Client: The target is a DUF3263 domain-containing protein from Microbacterium, possibly just one domain of it: MSTVGTGELLDFERAWPRHSGAKEVAIRAHGLTPARYYVLLRRAAVSHEGQAHDAVTAHRIIRLRRS

My starting nanobody is: QVQLQESGGGLEQPGGSLRLSCATSGVDGSIVGSGWYRQAPGKQRELVATFRGWTRIDYADFVEGRFTISRDNAKNTVYLQMNGLRPEDTAVYYCHAEIVLPTKVRPLDYWGQGTQVTVSS

The two are predicted to dock like this:
């Protein structure tokens, strides 16, 4: 995944914040498995590029790791 | 409801250029594919250029580097820059979008009404 995909990942997560069957269909149609999507999403959320693009969504993703 | 609106077609001379635009509105879902097809009189509709997923771009062989697809995801708009136009590029050009809706288990295809491109012989 290129750095061009960071903004797209965050935009997608902003529009589809909850996991669902339809979200999985969309993720797979974009060419990723759900597992790979969430790995890349977390990488996007912690990156400078991702936080500059959408800090609110990025910080929400980071917080969801806490138990 | 999903609507696709093409613009930018017209009449050109061989070697000329045109830029097609397609704005997609009414999307409640994710656009997972978008691009351009064309249909000349008496022929089947054929792929010209399309985004497939987040990073893949497919071009038909006849494009031969003359056309470039691009997009503005913030505006849900896809563009086709057409350079080096030839008479055989004369066709109706259709915008296409493949969209996953929240209520459906598979992507659905949406088409614009088409824009005429005519290249004089």
């Amino acid at each position: 995944m290129s750095t061009v995909g960071t903004g797209e990942l965050l935009d997608f997560e902003r529009a589809w914040p909850r996991h669902s069957g339809a979200k999985e269909v969309a993720i797979r149609a974009h060419g990723l498995t759900p597992a790979r999507y969430y790995v890349l999403l977390r990488r996007a959320a912690v990156s400078h590029e991702g936080q500059a693009h959408d800090a609110v969504t990025a910080h929400r993703i980071i917080r969801l790791r806490r138990s | 409801q999903v609507q696709l609106q093409e613009s930018g077609g017209g009449l050109e001379q061989p070697g000329g250029s045109l830029r097609l635009s397609c704005a997609t509105s009414g999307v409640d879902g994710s656009i997972v594919g978008s691009g351009w097809y064309r249909q000349a009189p008496g022929k089947q509709r054929e792929l010209v250029a399309t985004f497939r997923g987040w990073t893949r771009i497919d071009y038909a062989d006849f494009v031969e580097g003359r056309f470039t697809i691009s997009r503005d995801n913030a505006k849900n708009t896809v563009y086709l820059q057409m350079n080096g136009l030839r008479p055989e590029d004369t066709a109706v050009y259709y915008c296409h979008a493949e969209i996953v809706l929240p209520t459906k288990v598979r992507p659905l295809d949406y088409w614009g009404q088409g824009t005429q491109v005519t290249v004089s012989s």

How does it sit?

Consultant: All structures and binding changes here are predictions, not measurements. Numbering runs sequentially along each chain, not by an antibody scheme.

The binder's Trp54, in CDR2, lies against target Glu8, Leu9, Phe12, His30, Leu32 and Tyr37. In CDR1, Ser30 rests on target Phe12 and Trp16, and Val32 on Ala29 and His30. Both Ser30 and Trp54 hydrogen-bond to His30. In CDR3, Val100 meets target Val25 and Ala26. From the framework, Arg71 forms a salt bridge and Asn73 a hydrogen bond with target Glu8.

Client: Take Val100Pro, at that contact with target Val25 and Ala26. Would this mutant lose grip?

Consultant: Yes, its predicted grip loosens greatly, and no reliable bound arrangement emerges. Proline restricts the backbone and removes an amide hydrogen, which may distort CDR3.

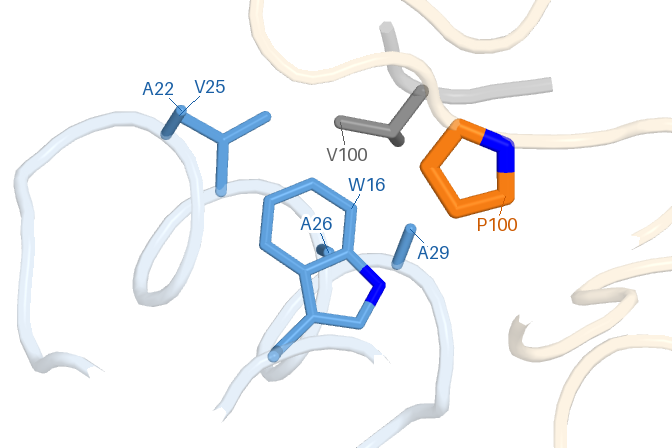
Val100Pro near target Val25 and Ala26, with the old side chain gray, the new one orange and target residues blue. Only one of the repeated predictions is pictured each time, with dashes for its possible hydrogen bonds; the discussion ignores those that don't recur across predictions.

Client: Binder Val32 lies on target Ala29 and His30. Tighter or looser binding after Val32His?

Consultant: Much looser, by prediction, with no dependable placement. A larger, polar ring probably fits poorly where valine sits snugly against the helix.

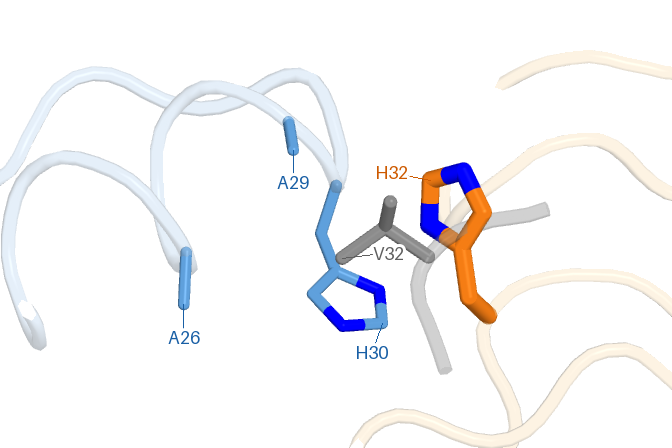
Val32His beside target Ala26, Ala29 and His30.

Client: Does Val32Asp, at the same contact, weaken or strengthen the grip?

Consultant: It is predicted to weaken it greatly, again leaving the pose uncertain. Aspartate is near valine's size, but burying its charge is likely costly.

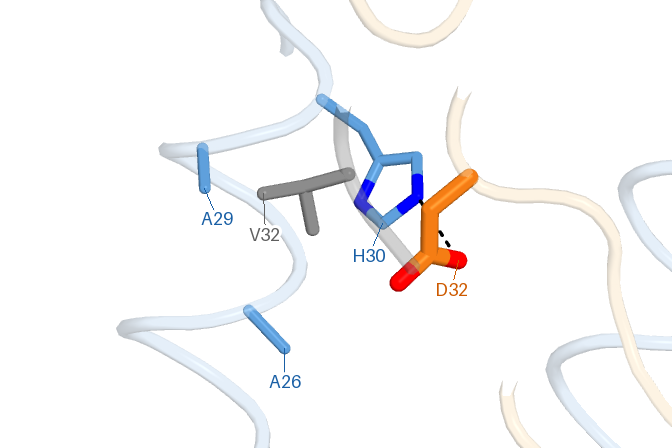
Val32Asp beside target Ala26, Ala29 and His30.

Client: Would Val32Ser lose hold there?

Consultant: Yes, the expected hold is weaker, though less drastically, and the placement remains unsure. Serine is small and uncharged but lacks valine's methyl groups. Together, these mutants suggest the site prefers compact, nonpolar packing.

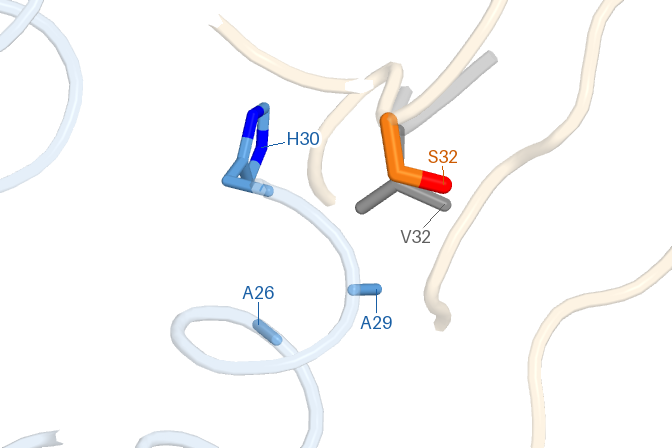
Val32Ser beside target Ala26, Ala29 and His30.

Client: Glu98, in CDR3, has no consistent contact with the target. Tighter or looser after Glu98Gln?

Consultant: Tighter, as modelled, so this mutant becomes the incumbent, the best design so far and the base for further mutations. Gln98 makes no consistent contact either, so contacts don't explain the gain. Removing a negative charge might help indirectly.

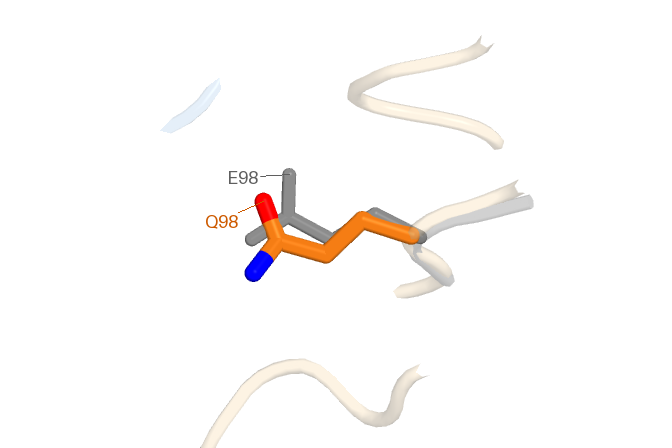
Glu98Gln, with no target residue near enough to draw.

Client: Does Val100Leu strengthen or weaken the grip, given valine's contacts with target Val25 and Ala26?

Consultant: It weakens the computed grip. Leucine reaches the same residues, but binder Ser30 loses its packing on target Phe12 and Trp16. The longer side chain may nudge the binder out of position.

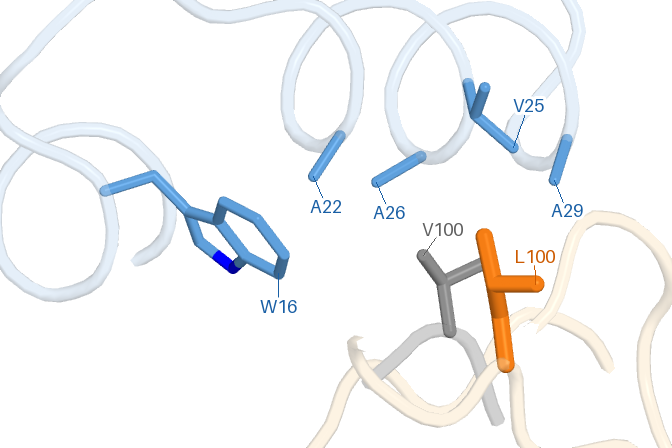
Val100Leu near target Trp16, Val25 and Ala26.

Client: Gly53, in CDR2, only grazes target Ala29 and His30. Would Gly53Leu lose grip?

Consultant: Yes, a large loss is predicted, with no trustworthy pose. There may be no room for leucine beside Trp54, or the loop may need glycine's backbone freedom.

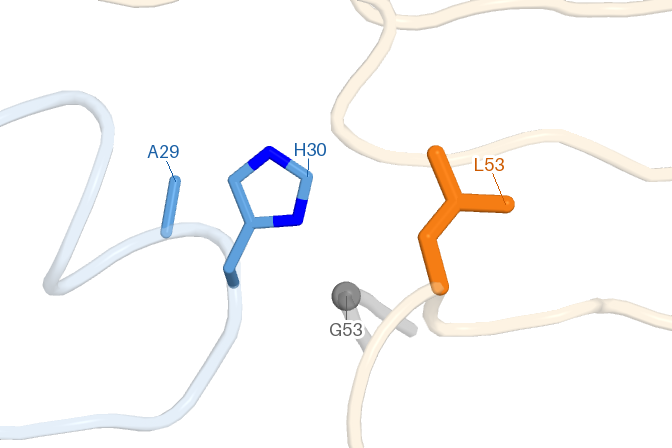
Gly53Leu beside target Ala29 and His30.

Client: Tighter or looser with Val100Phe, replacing the valine on target Val25 and Ala26?

Consultant: Neither, really, in the prediction, so the incumbent stays. The ring keeps both contacts and adds target Trp16 and Ala29, while binder Asn73 gains packing on Glu8. The cost of accommodating the ring may cancel those additions.

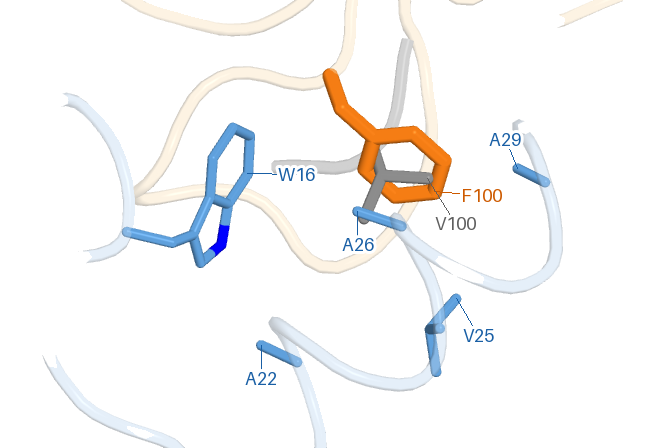
Val100Phe near target Trp16, Val25, Ala26 and Ala29.

Client: Ile31, in CDR1, just brushes target His30. Does Ile31Val weaken or strengthen binding?

Consultant: Neither; predicted binding is essentially unchanged, and isoleucine stays. Valine brushes His30 too, so the missing carbon apparently matters little.

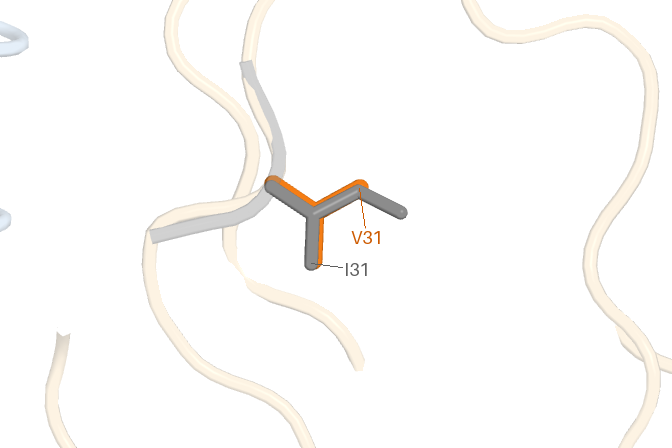
Ile31Val, with no target residue close enough to show.

Client: Pro102, in CDR3, makes glancing contact with target Trp16 and Ala22. Would Pro102Lys loosen the grip?

Consultant: No, the modelled grip tightens, and Lys102 joins Gln98 in the incumbent. Lysine hydrogen-bonds to the backbone of target Ala15 and lies against Trp16, while binder Pro107 now packs on Val25. A long carbon chain with a polar tip plausibly suits an aromatic ring beside an accessible backbone.

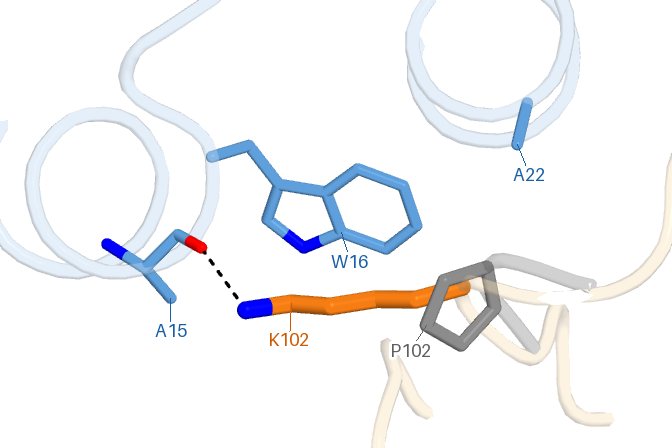
Pro102Lys near target Ala15, Trp16 and Ala22.

Client: Binder Ser30 rests on target Phe12 and Trp16 and hydrogen-bonds to His30. Tighter or looser after Ser30Gly?

Consultant: Far looser, the prediction says. Glycine merely skims Trp16, and binder Asn73 loses its hydrogen bond to target Glu8. Binder Thr55 picks up target Ser2, Thr3 and Val4, but that doesn't compensate. Serine's hydroxyl and close fit probably anchor this region.

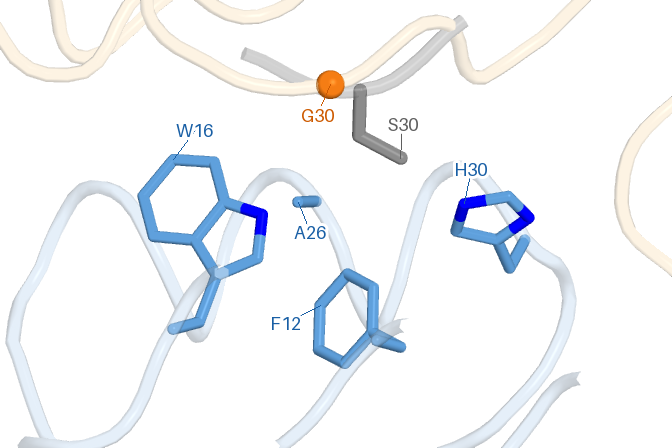
Ser30Gly among target Phe12, Trp16 and His30.

Client: Ile57, in CDR2, has no lasting target contact. Does Ile57Leu weaken or strengthen the grip?

Consultant: Neither; the expected grip is about the same, and the mutation isn't kept. Leucine also stays clear of the target, consistent with a mild swap outside the interface.

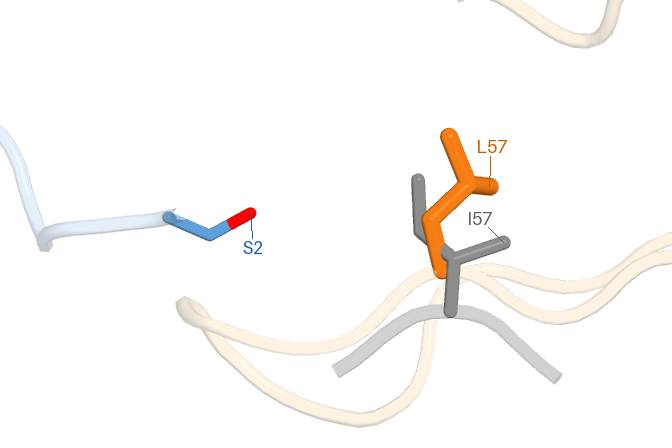
Ile57Leu near target Ser2.

Client: With Lys102 now present, Val100 still meets target Val25 and Ala26. Would Val100Phe lose grip in this setting?

Consultant: Yes, here the predicted grip loosens greatly. Phenylalanine touches target Val25, Ala26 and Ala29, but no longer Trp16. Binder Lys102 gains packing on Ala15, and Pro107 loses Val25. The ring and lysine may compete for room near Trp16. A mutation's effect can depend on its neighbours.

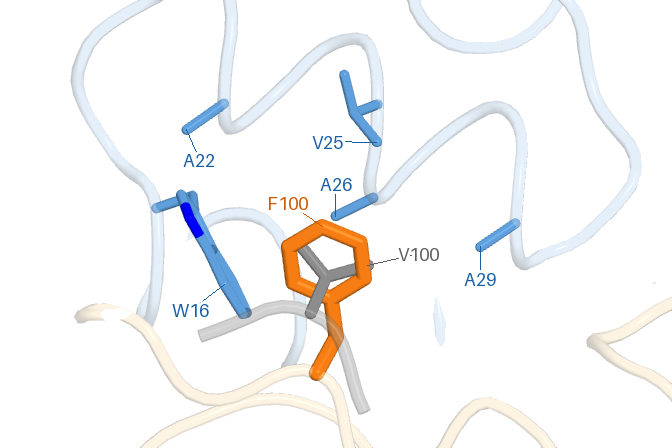
Val100Phe near target Trp16, Val25, Ala26 and Ala29.

Client: Pro107, in CDR3, sits against target Val25. Tighter or looser after Pro107Val?

Consultant: Neither, as computed, so proline stays. Valine only grazes target Val25 and Ala29. Binder Ser30 switches its hydrogen bond from His30 to Trp16, and Thr55 gains target Ser2 and Thr3. These shifts seem to balance out.

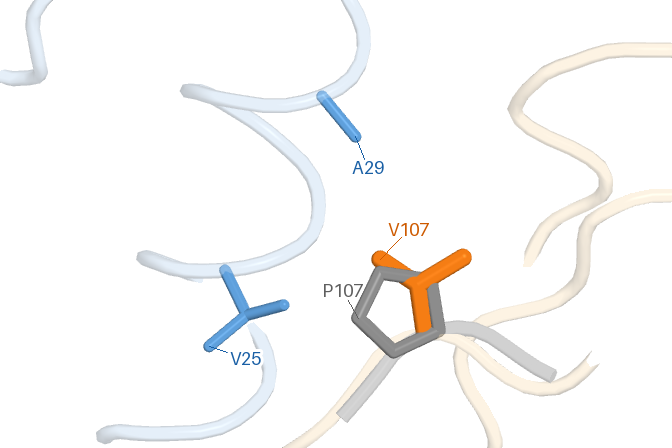
Pro107Val beside target Val25 and Ala29.

Client: Val105, also in CDR3, lightly touches target Val25. Does Val105Pro weaken or strengthen the grip?

Consultant: It strengthens the predicted grip, and Pro105 enters the incumbent. Its ring settles against target Ala22. Proline may both fit that small nonpolar surface and steady the loop in its bound shape.

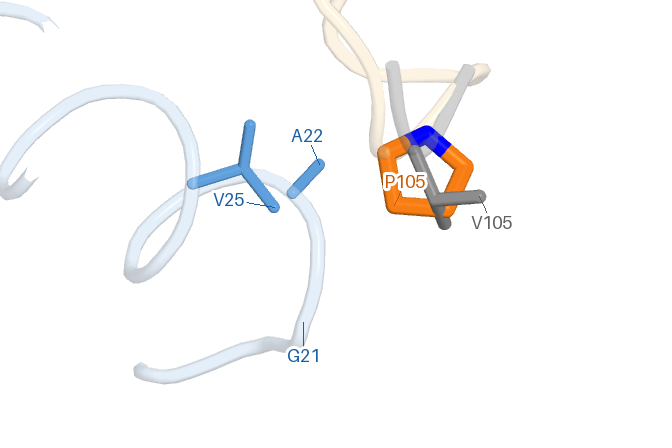
Val105Pro near target Gly21, Ala22 and Val25.

Client: Would Ser30Leu lose grip, replacing the serine that contacts target Phe12, Trp16 and His30?

Consultant: Yes, the expected grip is far looser, with no reliable pose. Leucine might seem suited to aromatic neighbours, but it is bulky and, like glycine, lacks a hydroxyl. The site appears to want a small hydrogen-bonding side chain.

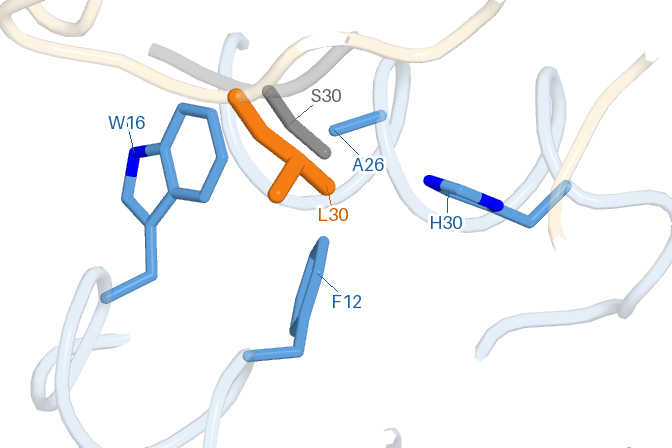
Ser30Leu among target Phe12, Trp16 and His30.

Client: Which design is best overall?

Consultant: The one carrying Glu98Gln, Pro102Lys and Val105Pro. It is predicted to bind far better than the start, with a confidently modelled interface: QVQLQESGGGLEQPGGSLRLSCATSGVDGSIVGSGWYRQAPGKQRELVATFRGWTRIDYADFVEGRFTISRDNAKNTVYLQMNGLRPEDTAVYYCHAQIVLKTKPRPLDYWGQGTQVTVSS

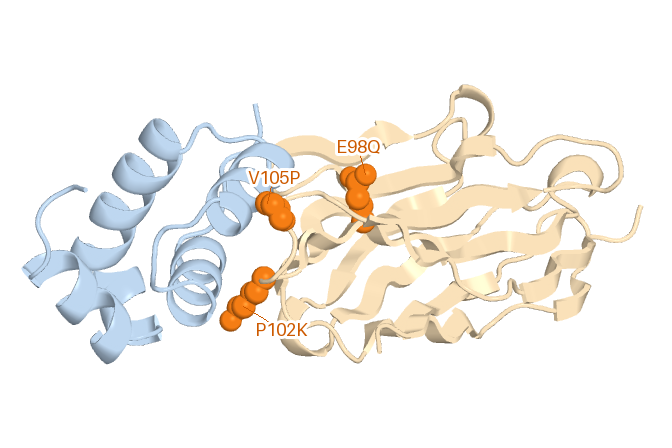
The final complex, with the target pale blue, the binder pale orange and side chains that differ from the start as orange spheres.

Client: So what does this target want from a binder?

Consultant: The predictions favor a close-fitting core around target His30. That means small, polar Ser30 hydrogen-bonding to it, compact, nonpolar Val32 against it and Ala26 and Ala29, and glycine at binder position 53. Trp54 covers target Val4, Leu9, Phe12, Leu32 and Tyr37 and hydrogen-bonds to His30, while Arg71 and Asn73 hold Glu8. Those three are never mutated, so their importance is inferred from contacts alone.

In CDR3, the predictions favor Val100, Pro105 and Pro107 along the nonpolar helix face of target Ala22, Val25 and Ala26. They also favor Lys102 reaching target Ala15 and Trp16, and neutral glutamine over glutamate at 98. Binder positions 31, 57 and 107 tolerate the mild swaps considered.

They argue against glycine or leucine at 30, polar or charged residues at 32, and leucine at 53. At 100, they disfavor proline and larger side chains, including phenylalanine once Lys102 is present.